# Changing a minibinder against a polymer-forming cytoskeletal protein

The target is a polymer-forming cytoskeletal protein from Clostridia.

Target sequence: MEEPVQEEEDMFEHTQTEQMSEETAIITKSMVIKGDLNTEGSAEIIGTVEGNLDVKGKLVVTGIIKGNSKAEEIFADGAQIEGEVTSNGAVKVGKDTVIKGNVTASSAVLAGAVKGDIDVNGPVVVDSSAIIMGNIKSKFLQINNGAVIEGMCSQCYADVKPIDFFGEEKTASKSKK

Starting binder: QNQSQRRKYLRLMIRTIEEFLEFLEERQKRHQGSQHSEDSPDRERHIASLREILEQLKRELSQ

The two are predicted to dock like this:
């Protein structure tokens, strides 16, 4: 007796599946959104969003965001983003992109400007055109010739434990003067 | 054995750069009919730089 099919699923099936698989929200160049954007799909921001973005799929930014952004993947090229940028996967920051805020990801390729801390639990490449003002934390870091970094770089998520070579000797011998 | 962890990160970065290149190249194709400064040599250099990094990483992974 196949009971589960007939009662509720008939009302489900004609409302959902096809829209979500191809859904990409597009904020066109002349649009200005004041408020949050939440989608189960992907989004492309060409215009301006003043609010937070929660995108379950891919977020492409070529316009302006003032607020926090969260997605599964983030591509930014020629964009201006002011706020926190969080990806469950990769963050790819192209040339001419400016981010003022912290970046969190599982991998990153940075060729634009970032003022804030970069916290990546995985590999980071800082390409030759990048300008980073802040700290970079990662598991693996490659910095290409020409990149500008003003801050600290730490592979603190690597499987290398801190080595106490510098010791706490400061006070015992010197402070007795 | 820590080479196996390094190879894991090489593969992830290669995939990350490949996806980024596809994105950038698609954008470049859409602007290819324009003969203004939008065909900026800077964009071409950026794509070339990423291709060079990608090729380097692929060589390291296969060795």
């Amino acid at each position: 007796m196949e009971e589960p099919v007939q009662e509720e699923e008939d009302m489900f099936e004609h409302t959902q599946t096809e829209q979500m698989s191809e859904e990409t929200a597009i904020i066109t160049k002349s649009m200005v959104i004041k408020g949050d954007l939440n989608t189960e799909g992907s989004a492309e921001i060409i215009g301006t969003v003043e609010g937070n973005l929660d995108v379950k799929g891919k977020l492409v930014v070529t316009g302006i965001i003032k607020g926090n952004s969260k997605a599964e993947e983030i591509f930014a090229d020629g964009a201006q983003i002011e706020g926190e940028v969080t990806s469950n996967g990769a963050v790819k920051v192209g040339k001419d992109t400016v981010i003022k805020g912290n970046v969190t990801a599982s991998s990153a390729v940075l060729a634009g400007a970032v003022k804030g801390d970069i916290d990546v639990n995985g590999p980071v490449v800082v390409d030759s055109s990048a300008i980073i003002m802040g700290n970079i934390k990662s598991k693996f870091l490659q910095i290409n010739n020409g990149a500008v970094i003003e801050g600290m770089c730490s592979q603190c998520y690597a499987d290398v434990k801190p080595i106490d070579f510098f010791g706490e000797e400061k006070t015992a011998s010197k402070s007795k003067k | 054995q820590n080479q196996s962890q390094r190879r894991k990160y090489l593969r992830l970065m290669i995939r990350t750069i490949e996806e980024f290149l596809e994105f950038l190249e698609e954008r470049q194709k859409r602007h290819q009919g324009s003969q203004h400064s939008e065909d900026s040599p800077d964009r071409e250099r950026h794509i070339a730089s990423l291709r060079e990094i990608l090729e380097q990483l692929k060589r390291e992974l296969s060795q």

Every structure and binding outcome here is a computed prediction, and none has been measured.

## The helices and the target's strands

In the binder's first helix, M13 rests on the target's P123, V124 and V125, and L24 lies against target D77. Is M13->V/L24->S an upgrade?

Prediction: No, a downgrade. The variant has no reliable modelled position on the target. Valine may be too short to cover methionine's hydrophobic patch, and both new residues favor a helix less, but neither change can be blamed alone. The starting design remains the current lead.

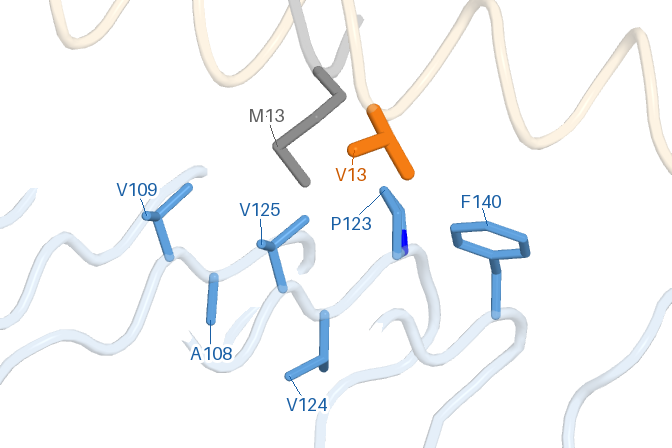
M13->V near target P123, V124 and V125, with the old side chain gray, the new one orange and target residues blue. Only one of the repeated predictions is pictured each time, with dashes for its possible hydrogen bonds; a bond that most other predictions lack is treated as absent in the text.

Q56, in the binder's second helix, only grazes target Q142. I'm worried Q56->D might wreck binding. Should I be?

Prediction: Yes, binding is predicted to worsen, and the change is dropped. The complex becomes uncertain, which such a light contact hardly explains. Aspartate's added charge or poor helix propensity could be responsible.

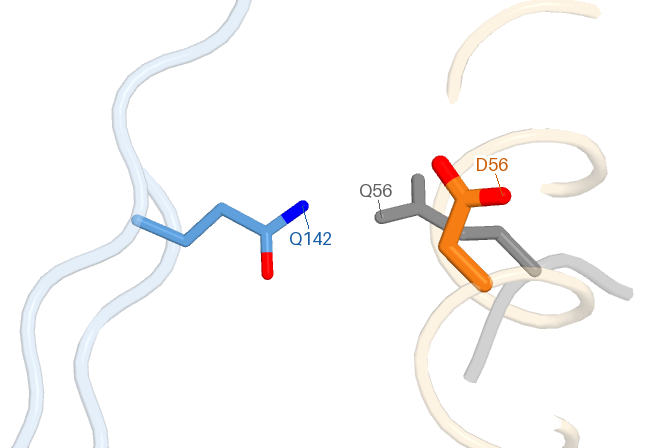
Q56->D beside target Q142.

Binder L12 sits against the target's S107 and P123. Consider L12->Y. Does it raise, lower or preserve binding?

Prediction: It lowers it, so leucine stays. No convincing bound arrangement emerges. A long, rigid aromatic side chain may be too bulky for this spot.

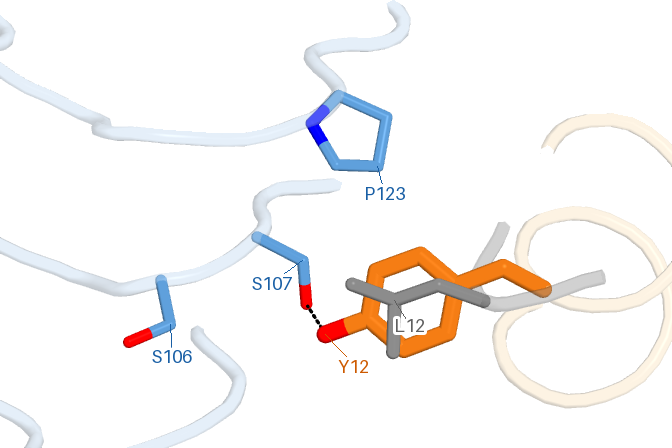
L12->Y near target S106, S107 and P123.

## The first helix, from target D159 to K92

Near the start of the first helix, binder Q5 leans on target D159. Is Q5->E something I'd regret ordering, binding-wise?

Prediction: No, predicted binding improves greatly, and this variant becomes the current lead. E5 keeps no lasting contact with the target, so no new interaction explains the gain. Glutamate may stabilize the helix, since negative charge suits a helix's N-terminal end and binder K8 is about a turn away.

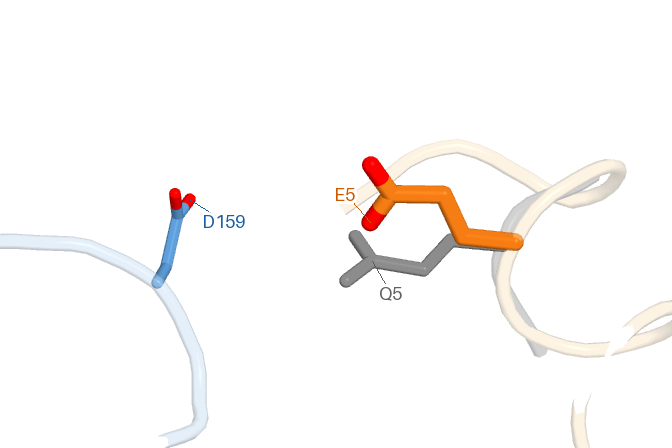
Q5->E beside target D159.

Binder T16 touches the target's K92 and V109 and hydrogen-bonds to its S107. Is T16->N an improvement or a regression over the current lead?

Prediction: A regression, so it is set aside. N16 keeps K92 and the bond to S107 but loses V109, while binder M13 trades target V124 for F140. Asparagine lacks threonine's methyl group, and the lost nonpolar contact may matter in this particular sequence.

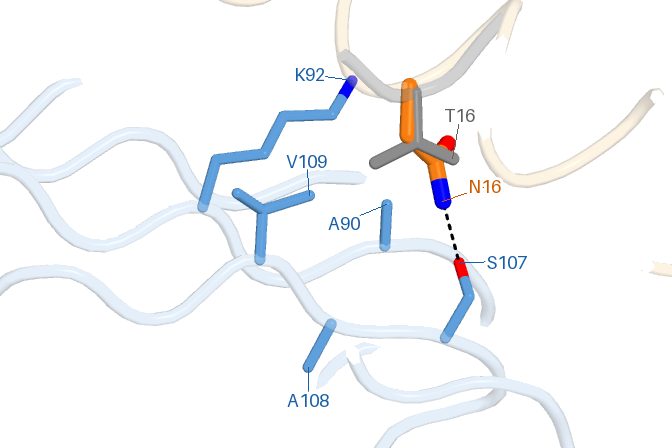
T16->N among target K92, S107 and V109.

Binder Y9 lies over the target's G122, P123 and K139, with a hydrogen bond to K139. Is Y9->F an upgrade?

Prediction: No, a large downgrade, and tyrosine is kept. The binder can no longer be placed with confidence. Only a hydroxyl has been removed, which suggests that a polar group is useful here, though it does not show that the bond to K139 is essential.

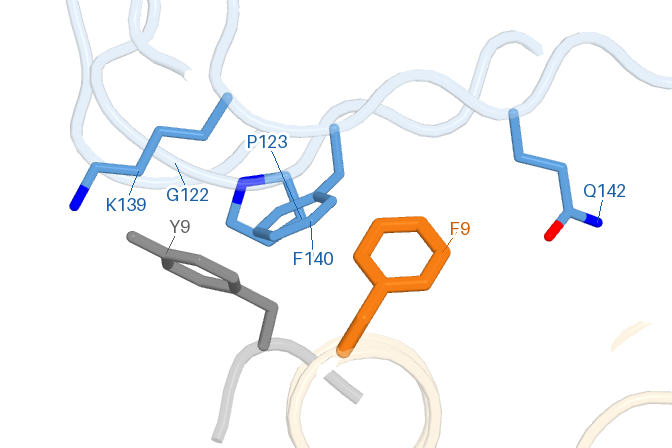
Y9->F near target G122, P123, K139 and F140.

In the current lead, binder L12 still touches target S107 and P123. Should I worry that L12->I might wreck binding?

Prediction: No, it should enhance binding, and the current lead now carries Q5->E/L12->I. I12 keeps P123 and lets go of S107, so the gain does not come from wider contact. Given the tyrosine result, a compact aliphatic side chain seems to fit best beside the proline ring.

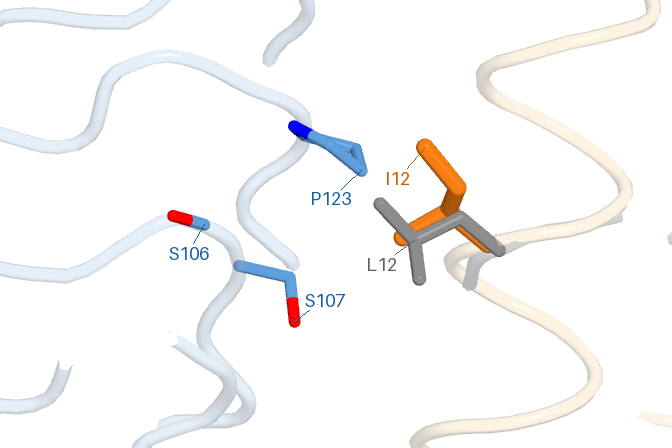
L12->I near target S106, S107 and P123.

Binder Y9 now covers target G122, P123, K139 and F140, without its earlier hydrogen bond. Binder T16 still touches K92 and V109 and bonds to S107. Does Y9->N/T16->N raise, lower or preserve binding?

Prediction: It roughly preserves it, and the current lead stands. N9 retains P123 and F140, and N16 again keeps K92 and S107 without V109. Elsewhere, binder E5 meets target D159 and binder F20 meets target F75, perhaps offsetting the losses. Position 9 can evidently do without a ring in this setting. Its tolerance of asparagine but not phenylalanine fits a preference for some polarity, although the surrounding sequences differ.

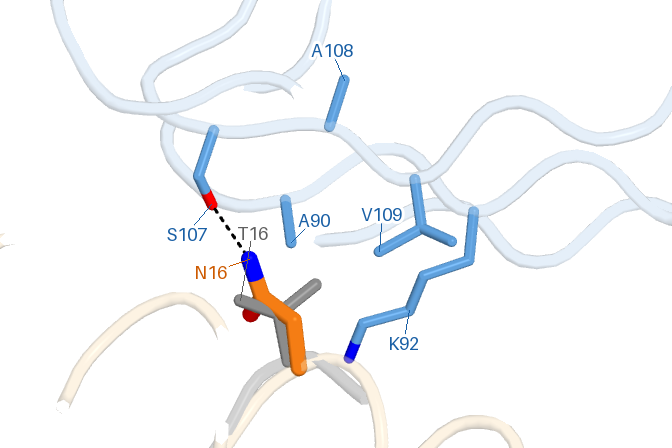
T16->N, from the Y9->N/T16->N variant, among target K92, S107 and V109.

## The second helix and the aromatic patch

Binder E60, near the end of the second helix, has no persistent target contact. Would I regret ordering E60->Q?

Prediction: Not really; predicted binding is about unchanged, and the change is not kept. Q60 hydrogen-bonds to target Q142, binder R30 forms a salt bridge with target E44, and binder I53 reaches target D127. Exposed polar contacts may add little because water already satisfies these groups.

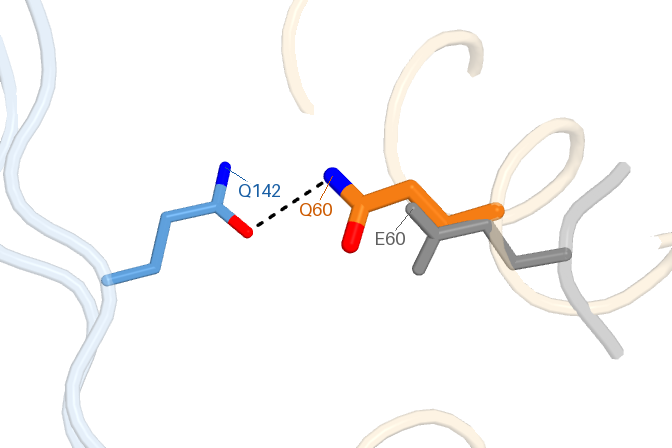
E60->Q beside target Q142.

In the first helix, binder F20 covers the target's K92, V93, G94 and V109, while binder F23 covers V60, F75 and D77. Is F20->P/F23->Y an improvement or a regression over the current lead?

Prediction: A severe regression, with no dependable model of the complex, so both phenylalanines stay. Proline is the likelier culprit, since it removes a broad hydrophobic surface and interrupts the helix's backbone hydrogen bonds. The tyrosine is not tested alone, so its effect is unknown.

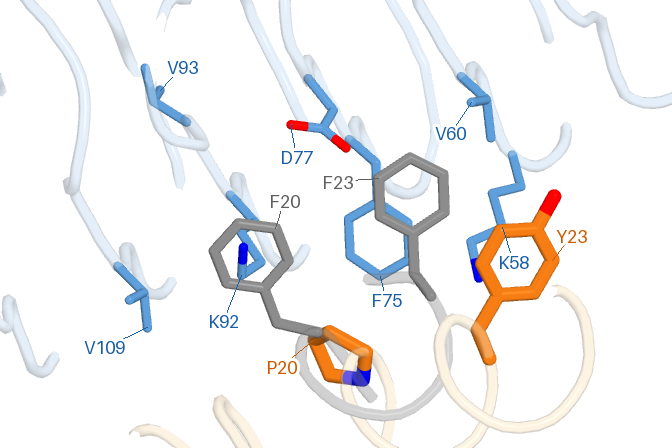
F20->P/F23->Y facing target V60, F75, D77, K92, V93 and V109.

Binder L24 now just brushes target D77, and binder I53, in the second helix, rests on target N144. Is L24->V/I53->M an upgrade?

Prediction: No, a steep downgrade, and the pair is discarded. The binder finds no settled position. Valine could weaken the first helix, or the longer methionine could crowd the surface around N144, but this variant cannot separate the two.

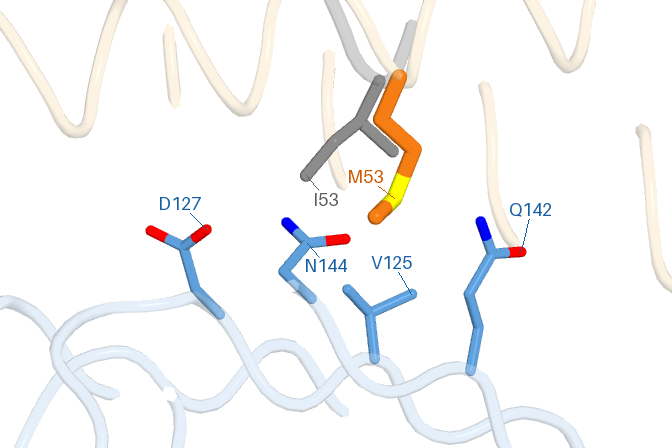
I53->M, from the L24->V/I53->M variant, near target V125, D127, Q142 and N144.

Binder L50 makes only glancing contact with target V109 and D127. I'm worried L50->P might wreck binding. Should I be?

Prediction: Yes, binding is expected to worsen sharply, so leucine stays. The bound arrangement becomes unreliable. A proline in the middle of the second helix probably kinks it and disturbs the fold, which would matter however little this residue touches the target.

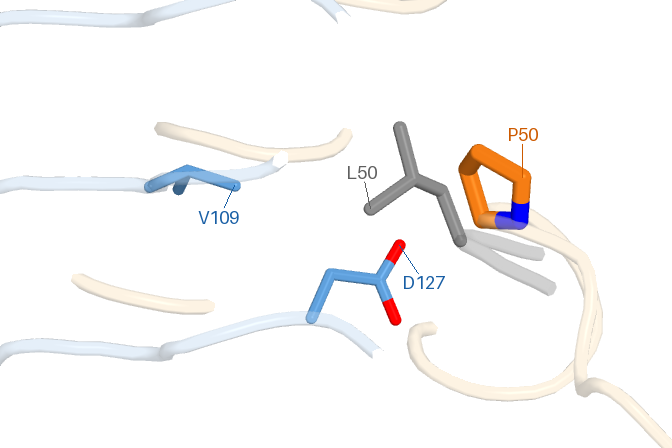
L50->P near target V109 and D127, with the variant laid onto the earlier design's pose.

## Around target E44 and N144, and the binder's N-terminus

Binder R30, late in the first helix, is only just in touch with target E44. Consider R30->E. Does it raise, lower or preserve binding?

Prediction: It preserves it, more or less, and the current lead is unchanged. E30 has no regular target contact. A side chain at the rim can probably turn toward water, which would explain why reversing its charge costs so little.

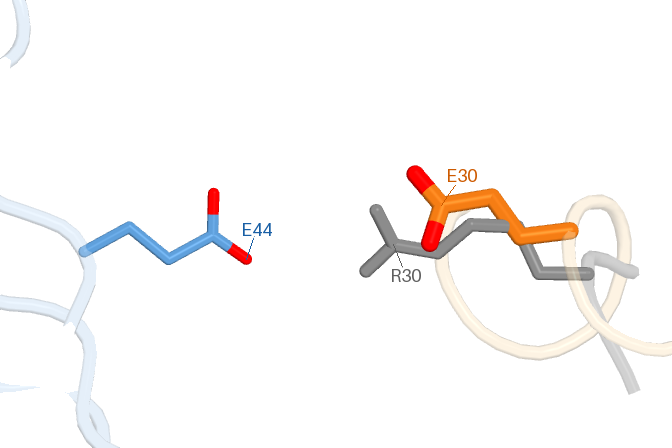
R30->E beside target E44.

Binder I53 lies against target N144 in the current lead. Is I53->L something I'd regret ordering?

Prediction: Probably; predicted binding gets much worse, and the change is rejected. L53 only skims target V125, Q142 and N144, and binder S49 loses its hydrogen bond to target D127. Leucine is the same size as isoleucine but branches farther from the backbone, so shape seems to matter, perhaps by setting how the second helix sits.

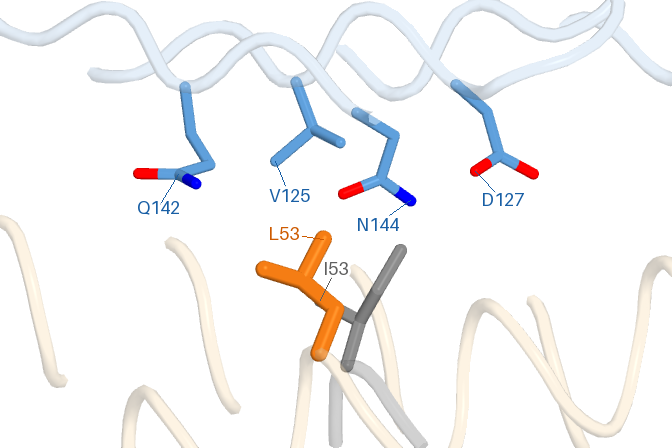
I53->L near target V125, D127, Q142 and N144.

Binder T16 touches target K92 and V109 and bonds to S107, while binder I53 rests on target N144. Is T16->N/I53->T an improvement or a regression over the current lead?

Prediction: An improvement, and both changes join the current lead. T53 hydrogen-bonds to target D127 and N144, while N16 keeps K92 and the S107 bond but loses V109. Binder F20 gains target F75, and binder H46 loses target A111.

Threonine shares isoleucine's branching next to the backbone, which leucine and methionine lack, and adds a hydroxyl suited to these polar neighbors. That makes it a plausible source of the gain, especially as T16->N alone fares worse in an earlier lead. Still, I53->T is never tested alone, so the credit belongs to the pair.

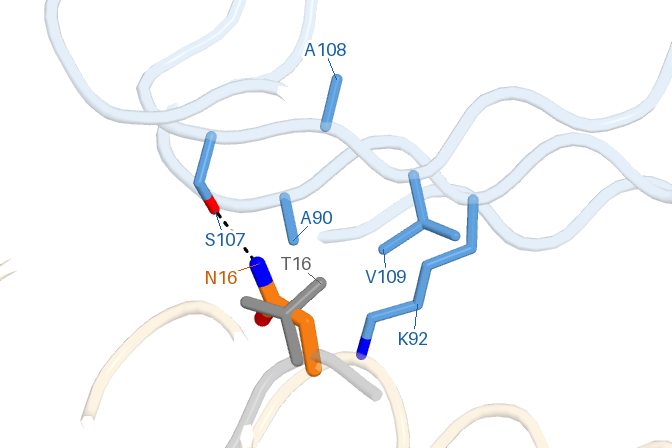
T16->N, from the T16->N/I53->T variant, among target K92, S107 and V109.

N2, at the binder's N-terminal tip, makes no sustained contact with the target. Is N2->A an upgrade?

Prediction: No, more of a sidegrade, and it is not carried forward. A2 also stays clear of the target, which probably explains why predicted binding hardly moves.

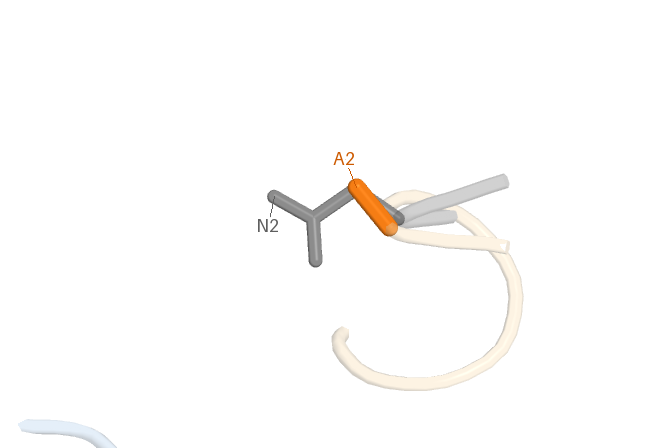
N2->A, with no target residue close enough to be drawn.

## The whole interface

The best design carries Q5->E/L12->I/T16->N/I53->T. It is predicted to bind far better than the starting design, and its interface is modelled with confidence.

Final binder: QNQSERRKYLRIMIRNIEEFLEFLEERQKRHQGSQHSEDSPDRERHIASLRETLEQLKRELSQ

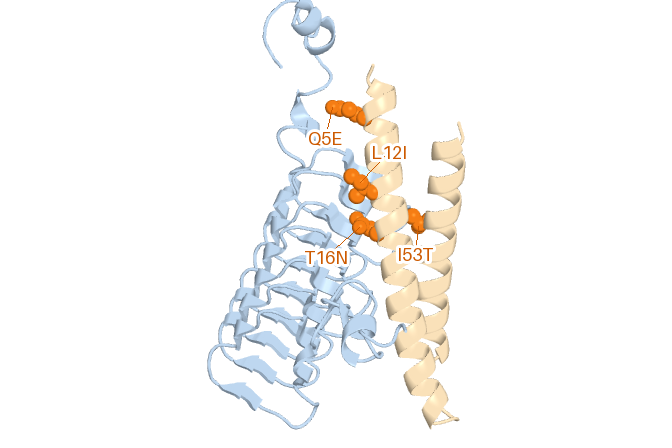
The final complex, with the target pale blue, the binder pale orange and the side chains that differ from the start as orange spheres.

What does this target want from a binder?

The predictions favor a first helix that lays hydrophobic side chains across the target's strands. Binder Y9, I12 and M13 gather around target P123, with Y9 and M13 also reaching F140, and binder I17 meets target V109. Binder F20 and F23 cover the stretch from target V60 and F75 to K92, V93 and G94. Position 12 does best with a compact aliphatic residue, and position 9 appears to want a polar group.

Polar contacts surround this core in the models. Binder position 16 hydrogen-bonds to target S107 as either threonine or asparagine. Binder E19 pairs with target K92, and binder R27 and R43 with target D77, though these salt bridges are untested. On the second helix, H46 bonds to the backbone of target K95, S49 to target D127, and T53 to both D127 and N144. The favored choices are threonine at 53, together with asparagine at 16, and glutamate at 5, despite its lack of a steady contact.

The predictions argue against proline within either helix, phenylalanine at 9, tyrosine at 12, leucine at 53 and aspartate at 56. Replacing M13, L24 or F23 is suspect, but only on the evidence of paired changes. The changes tried at binder positions 2, 30 and 60 make little predicted difference, even where one adds a hydrogen bond.